Editing a nanobody against heterocyst frequency control protein PatD

The target was the heterocyst frequency control protein PatD from Cyanobacteriota.

Target sequence: MLPLSKRQEYQEFQQALEQLHSRIDATDLEIVAIKAAFQDVKQLFTSQIANLSAEEIAPDNASRWQSIQTEIHKQMRLLETEMLRLQAARSSATSKARASGISDRLKILIQYCEALL

Starting nanobody: QVQLVESGGGLVQAGGSLRLSCAASGRTSTISIMGWFRQAPGKEREFVAAINLSDGSTYYADSVKGRFTISRDNAKNTVYLQMNSLKPEDTAVYYCAAKLTAETDPADADMYLYWGQGTQVTVSS

Folding the sequences together gives this model.
């Protein structure tokens, strides 16, 4: 179990991911709102998640925490690339296809957050 | 989330065979790898086998290669472990596990987020 301060940070990050996920799953893709929700996710990741250390994590949990944290970093890099590709889409069909991939990415990130909480 | 339910364990004579099943339910679309681990009394949990649900690639611990076969039925969200030529040292609780990424070592238990309750396999001499 994570310390309270780390738990609060992952909870806020998960909430931002869920807000973005609901916009990505929406019938009509509102690109401006999606971009704004993604900026919120990036800001929380950079300011609250990316630089967390293993300090205060019980030794039995530190290795698992580090492995999942490394995966979250990788998934965020992939998400950023996919978000740029969504913004560049020129047709409704391309937008929906790229949004579907982003939806799967967000589910993965949310499941990693759940695993740490 | 994801629930995993094992079945097929039991008592078998040395040289015999068993087939374990693991059914996954819930949010399964994000699962990339399903695998089997085992733990004998007084021993560390060890990797047995894993399968990539997308491309069918398989991974085995050296101790079971040639005797155990992992397979999948994606329509049923189920993986199977066919265990042949069983030995007393195969006696253990067998756990099904699932992980979200295919890019990490399939033998690294830390990356498996979901675990079944385990099924006992006992091989008598």
């Amino acid at each position: 179990m994570l310390p309270l301060s780390k738990r609060q940070e992952y909870q806020e990050f998960q909430q931002a991911l869920e807000q973005l996920h609901s916009r990505i799953d929406a019938t009509d893709l509102e690109i401006v709102a999606i971009k704004a929700a993604f900026q919120d996710v990036k800001q929380l990741f950079t300011s609250q998640i990316a630089n967390l250390s293993a300090e205060e994590i019980a030794p039995d949990n530190a290795s698992r925490w580090q492995s999942i944290q490394t995966e979250i970093h990788k998934q965020m890099r992939l998400l950023e690339t996919e978000m740029l590709r969504l913004q560049a889409a020129r047709s409704s069909a391309t937008s929906k296809a790229r949004a579907s991939g982003i939806s799967d990415r967000l589910k993965i990130l949310i499941q990693y957050c759940e695993a740490l909480l | 989330q994801v629930q995993l339910v094992e079945s097929g364990g039991g008592l078998v004579q040395a040289g015999g065979s068993l087939r374990l099943s693991c059914a996954a339910s819930g949010r399964t679309s994000t699962i990339s790898i399903m695998g089997w681990f085992r733990q004998a009394p007084g021993k560390e949990r060890e990797f047995v086998a894993a399968i990539n649900l997308s491309d069918g690639s398989t991974y085995y611990a050296d101790s079971v290669k040639g005797r155990f076969t992992i397979s999948r039925d994606n329509a049923k969200n189920t993986v199977y472990l066919q265990m042949n030529s069983l030995k007393p040292e195969d006696t253990a609780v067998y756990y099904c596990a699932a992980k979200l990424t295919a890019e990490t070592d399939p033998a690294d238990a830390d990356m498996y987020l979901y675990w079944g309750q385990g099924t006992q396999v006992t091989v008598s001499s």

All structures and binding effects here were computed rather than measured, so they may be mistaken.

The first candidate was Leu100Val + Met111Leu + Tyr114Asn, all in the binder's CDR3 loop (numbering is sequential along each chain). Leu100 had rested against the target's Ile108, Gln111 and Tyr112, Met111 against its Ser67, Glu71 and Tyr112, and Tyr114 had hydrogen bonded to its Gln111. Computed binding went up, and this became the parent, the design on which further edits were made. Val100 kept the same partners, Leu111 lay against the target's Ser67, Ile68 and Glu71, and Asn114 made no lasting contact. Elsewhere, binder Thr30 and Thr101 lost some packing, but Glu103 gained bonds to target Gln75 and Arg105, and Asp110 to target Ser67. The loop may have settled more snugly, though no single edit could be credited.

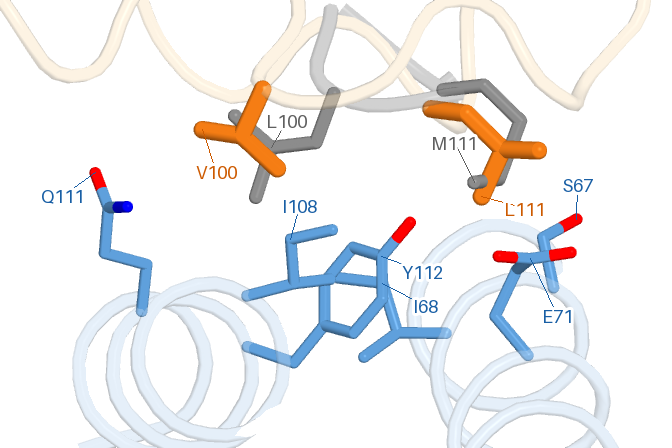
Met111Leu and Leu100Val, with old side chains in gray, new ones in orange, and target residues including Ile68, Ile108 and Tyr112 in blue. The close-ups each come from a single predicted structure, whose polar contacts are dashed; a bond that most other predictions lack is treated as absent in the text.

Arg27Glu + Ser29Gly changed CDR1, where Arg27 had formed a salt bridge with target Glu114 and Ser29 had no regular partner. The predicted effect was positive, and both edits were carried forward. Neither new residue held on to the target. Binder Thr101 gained contacts with target Glu71 and Ile108, while Thr30, Val100 and Glu103 gave up some of theirs. These shifts did not clearly explain the gain.

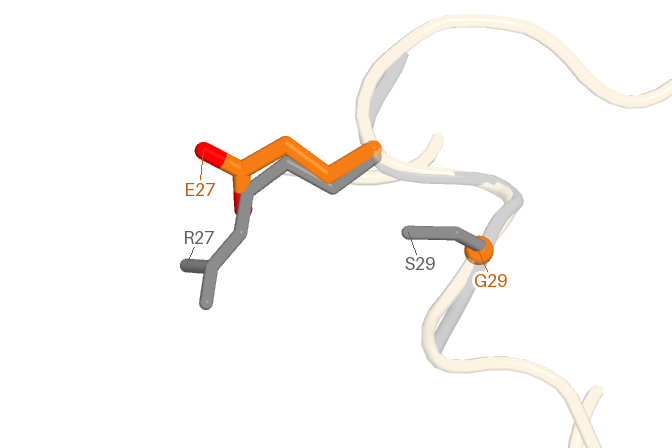
Arg27Glu and Ser29Gly, with the old binder laid onto the new pose and no target residue near enough to draw.

Leu113Gly removed a side chain that had lain across the target's Gln111, Tyr112 and Ala115. This candidate was expected to be a much weaker binder than the parent. It could not be placed reliably on the target. Glycine probably left that largely nonpolar patch uncovered, and it may also have loosened the loop.

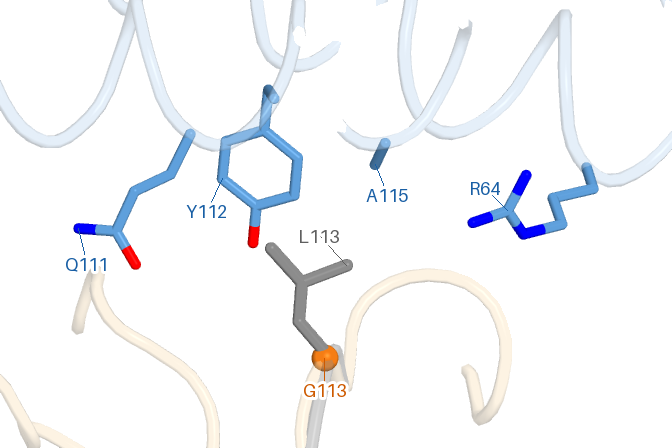
Leu113Gly laid onto the parent's pose, beside target Arg64, Gln111, Tyr112 and Ala115.

Asp108Gln + Asp110Glu + Leu113Asn changed the same leucine along with two aspartates. Asp108 had hydrogen bonded to target Ser67, while Asp110 had bonded to target Ser63 and leaned on Arg64. The combination was far inferior by the score, with no dependable bound structure. Putting a polar asparagine in the leucine's place was a plausible cause, but the other edits may have contributed.

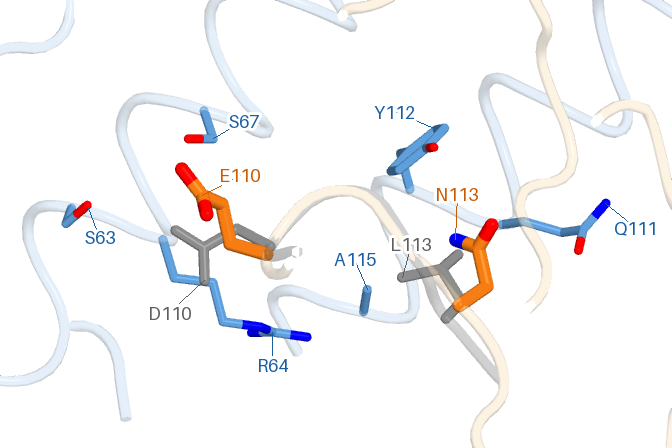
Leu113Asn and Asp110Glu laid onto the parent's pose, near target Ser63, Arg64, Tyr112 and Ala115.

Next came Glu103Gly + Leu111Tyr. Glu103 had formed a salt bridge with target Arg105 and touched Lys74 and Leu78, although it sat near the like charge of Glu71. Leu111 had nestled against target Ser67, Ile68 and Glu71, with a backbone hydrogen bond to Tyr112. Computed binding dropped steeply. The binding geometry was too uncertain to read, but losing the salt bridge or crowding the leucine's site with a ring could each have been responsible.

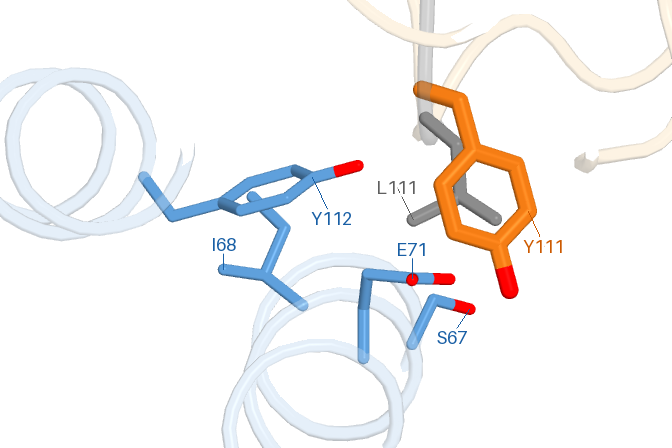
Leu111Tyr with target Ser67, Ile68, Glu71 and Tyr112.

Asp110Tyr, on its own, replaced the aspartate that had contacted the target's Ser63 and Arg64. It outperformed the parent in silico and took its place. Tyr110 gave up the hydrogen bond but spread over target Ser63, Arg64 and Ser67, while binder Thr101 lost its packing against target Glu71. A broad ring with a polar tip likely suited this stretch of helix, since it can cover serines and an arginine while remaining partly exposed to water.

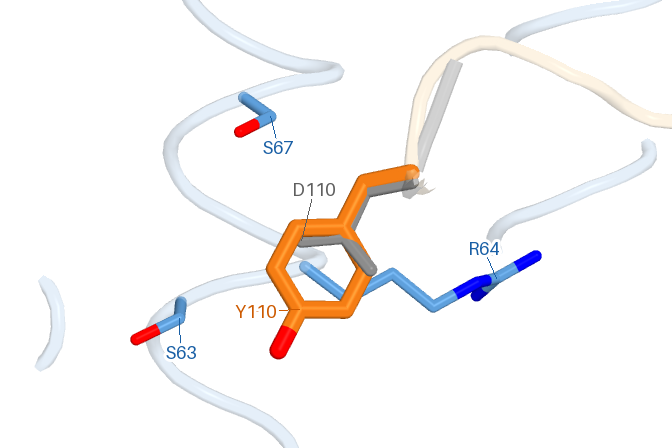
Asp110Tyr with target Ser63, Arg64 and Ser67.

Tyr110Leu then exchanged that ring, lying over target Ser63, Arg64 and Ser67, for a branched aliphatic side chain. The predicted effect was strongly negative. Leu110 still reached the serines but not Arg64. Despite some new contacts elsewhere, binder Thr101 and Thr104 also lost their hydrogen bonds to target Glu71. Hydrophobicity alone was apparently not enough here, and the tyrosine's reach, flat shape or hydroxyl seemed to matter.

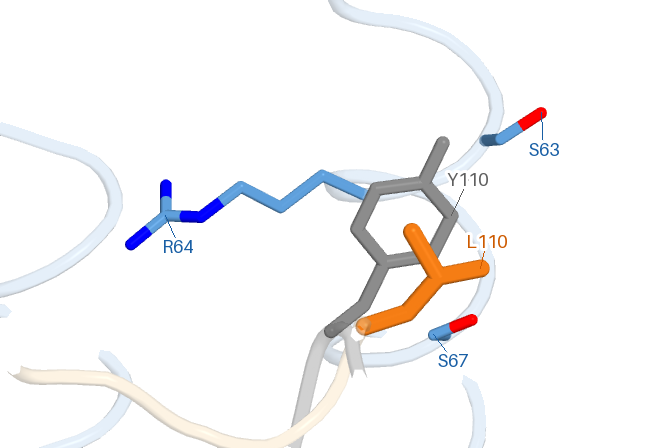
Tyr110Leu with target Ser63, Arg64 and Ser67.

Leu113Phe enlarged the residue that had covered the target's Gln111, Tyr112 and Ala115. It underperformed heavily in silico and yielded no trustworthy complex. Taken with the glycine result, this suggested a site with a narrow tolerance for size and shape, where a rigid ring was hard to accommodate.

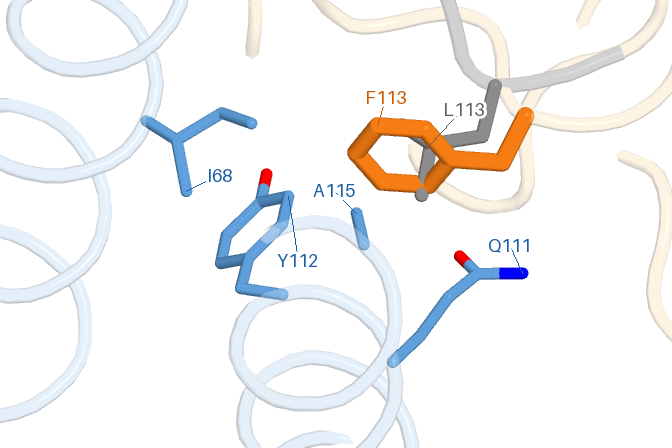
Leu113Phe with target Ile68, Gln111, Tyr112 and Ala115.

Thr104Ile + Asp108Phe + Leu111Lys altered three residues facing one target helix. Thr104 had hydrogen bonded to its Glu71 and touched its Lys74, Asp108 had bonded to its Ser67, and Leu111 had sat against its Ser67, Ile68 and Glu71. The result was expected to be a far weaker binder. No convincing pose emerged, so the cause stayed open. Isoleucine and phenylalanine cannot make the old side-chain hydrogen bonds, and lysine may have brought a charge too close to target Ile68.

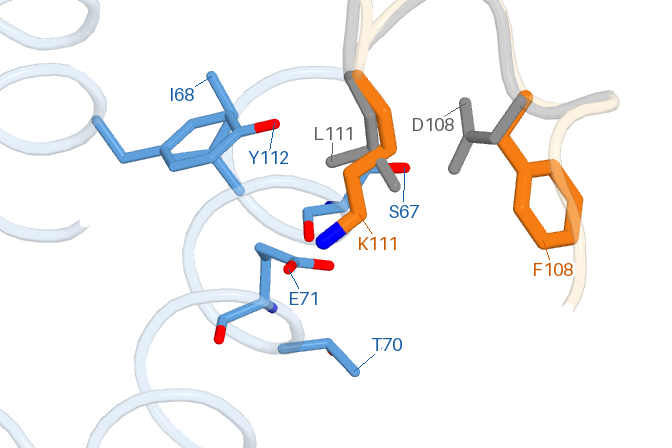
Leu111Lys and Asp108Phe laid onto the parent's pose, by target Ser67, Ile68, Thr70 and Glu71.

Thr30Ser + Thr101Ser trimmed a methyl group from each position. Thr30 by then had no persistent contact, whereas Thr101 had hydrogen bonded to target Glu71 and touched Ile108. This candidate was superior by the score and became the parent. Ser101 kept those interactions and added a hydrogen bond to target Tyr112, and binder Glu103 regained its bond to target Gln75. The smaller side chain may have oriented its hydroxyl more freely, although the two edits were not tested separately.

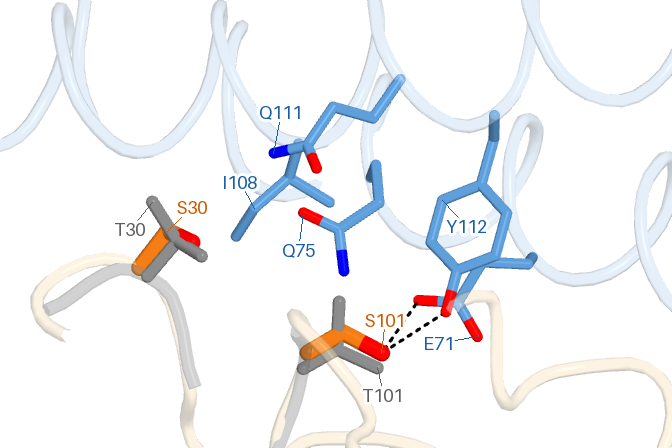
Thr101Ser and Thr30Ser, with target Glu71, Gln75, Ile108, Gln111 and Tyr112.

Ser101Val + Thr104Lys replaced two residues that had hydrogen bonded to target Glu71, the serine also bonding to Tyr112. Computed binding went down sharply. Val101 touched the target's Glu71, Ile108 and Tyr112 without hydrogen bonding, Lys104 found no stable partner, and binder Glu103 lost contact with target Leu78. Removing the hydroxyls around Glu71 was the likely cost, and the lysine formed no salt bridge to repay it.

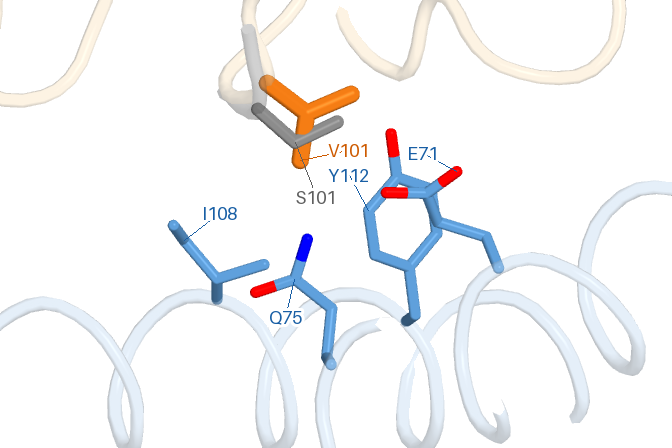
Ser101Val with target Glu71, Gln75, Ile108 and Tyr112.

Val100Ile + Ser101Thr + Asp108Val followed. Val100 had rested on target Ile108 and Tyr112, Ser101 had bonded to target Glu71 and Tyr112, and Asp108 to target Ser67. By the score, this was much inferior to the parent. Ile100 added a contact with target Gln111, but Thr101 lacked the bond to Tyr112 and Val108 only grazed Ser67. The lost hydrogen bonds probably outweighed the added packing. Since earlier parents had carried Thr101, that reversal seemed unlikely to be the whole explanation.

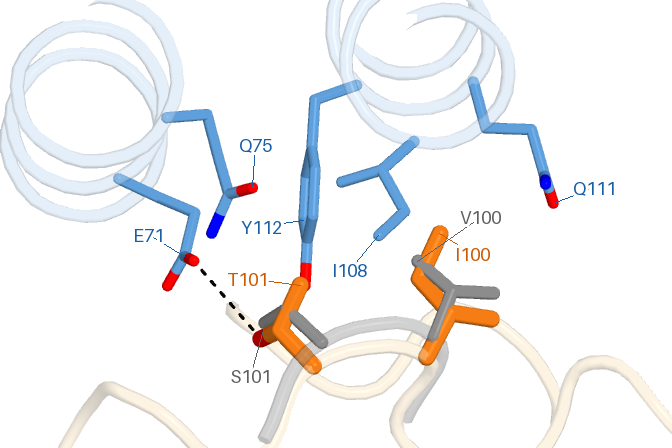
Ser101Thr and Val100Ile, with target Glu71, Gln75, Ile108, Gln111 and Tyr112.

Ser101Gly + Leu111Ser + Leu113Met changed the serine bonded to target Glu71 and Tyr112, the leucine against target Ile68, and the leucine over target Tyr112 and Ala115. The predicted effect was large and negative, and the nanobody's placement became uncertain. Glycine removed a hydroxyl, serine offered much less nonpolar surface, and methionine lacked leucine's branched shape. Any of these could have contributed.

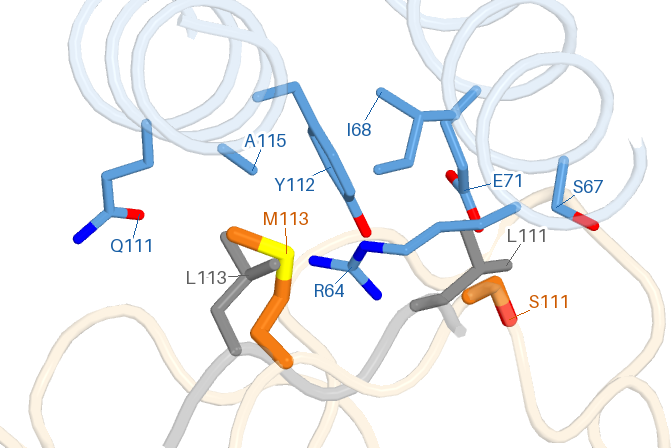
Leu113Met and Leu111Ser, with target residues including Ser67, Ile68, Tyr112 and Ala115.

Ser101Phe + Tyr110Trp enlarged both the serine beside the target's Glu71, Ile108 and Tyr112 and the tyrosine on its Ser63, Arg64 and Ser67. In silico, the pair underperformed by a wide margin. There was no reliable structure to inspect, but a phenyl ring plausibly overfilled the serine's site. Whether tryptophan alone would have been tolerated remained unknown.

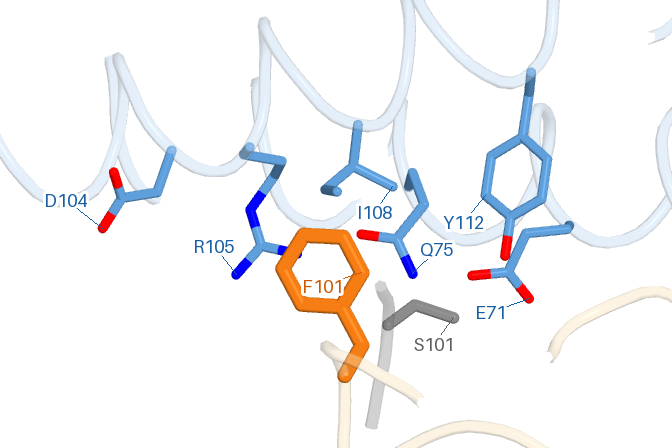
Ser101Phe with target residues including Glu71, Gln75, Ile108 and Tyr112.

Thr104Val + Tyr110Lys + Leu111Glu replaced the threonine bonded to target Glu71, the ring over target Arg64, and the leucine against target Ile68 and Glu71. A much weaker binder was expected from these edits, and no credible pose was found. Charge repulsion was one possible reason, because in the parent's pose the lysine would sit near Arg64 and the glutamate near Glu71. Valine also lacked the threonine's hydroxyl.

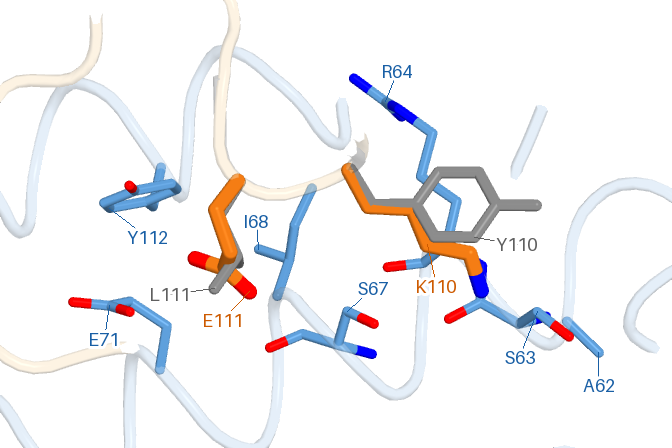
Leu111Glu and Tyr110Lys laid onto the parent's pose, near target Ser63, Arg64, Ile68 and Glu71.

In Glu103Phe + Tyr110Val, the old glutamate had paired with target Arg105, hydrogen bonded to Gln75 and touched Leu78, and the tyrosine had covered target Ser63, Arg64 and Ser67. Computed binding fell a long way, leaving the contacts unresolved. Any relief from moving a negative charge away from target Glu71 was presumably outweighed by losing the salt bridge, the tyrosine ring or both.

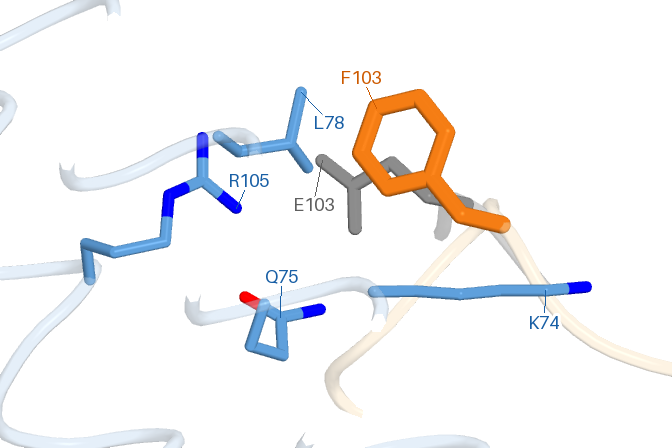
Glu103Phe with target Lys74, Gln75, Leu78 and Arg105.

The best design overall was the parent produced by Thr30Ser + Thr101Ser. It carried Arg27Glu + Ser29Gly + Thr30Ser + Leu100Val + Thr101Ser + Asp110Tyr + Met111Leu + Tyr114Asn, had a confidently modelled interface, and was expected to be a much stronger binder than the starting nanobody.

Final sequence: QVQLVESGGGLVQAGGSLRLSCAASGETGSISIMGWFRQAPGKEREFVAAINLSDGSTYYADSVKGRFTISRDNAKNTVYLQMNSLKPEDTAVYYCAAKVSAETDPADAYLYLNWGQGTQVTVSS

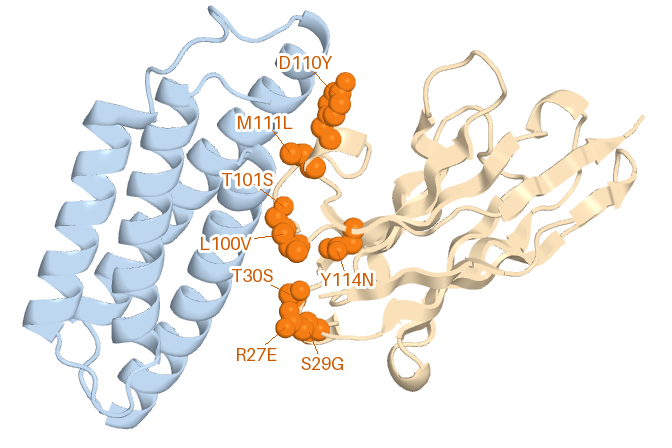
The whole final complex, with the target in pale blue, the binder in pale orange, and side chains that differ from the start as orange spheres.

For this face of PatD, the predictions favored an interface carried by CDR3, with medium-sized aliphatic residues on the nonpolar patches. The binder's Val100 sat on target Ile108 and Tyr112, its Leu111 by target Ile68, and its Leu113 across target Gln111, Tyr112 and Ala115. At binder position 110 they favored tyrosine, covering target Ser63, Arg64 and Ser67. The preferred polar residues were the small hydroxyl-bearing Ser101 and Thr104 for target Glu71, Glu103 for target Arg105 and Gln75, and Asp108 for target Ser67.

The clearest things to avoid, each tested alone, were glycine or phenylalanine at binder position 113 and leucine at 110. Less certainly, because those edits came in groups, the predictions also disfavored stripping the loop of its hydrogen-bonding side chains, adding bulk at 101, and putting a charged, small polar or aromatic residue at 111.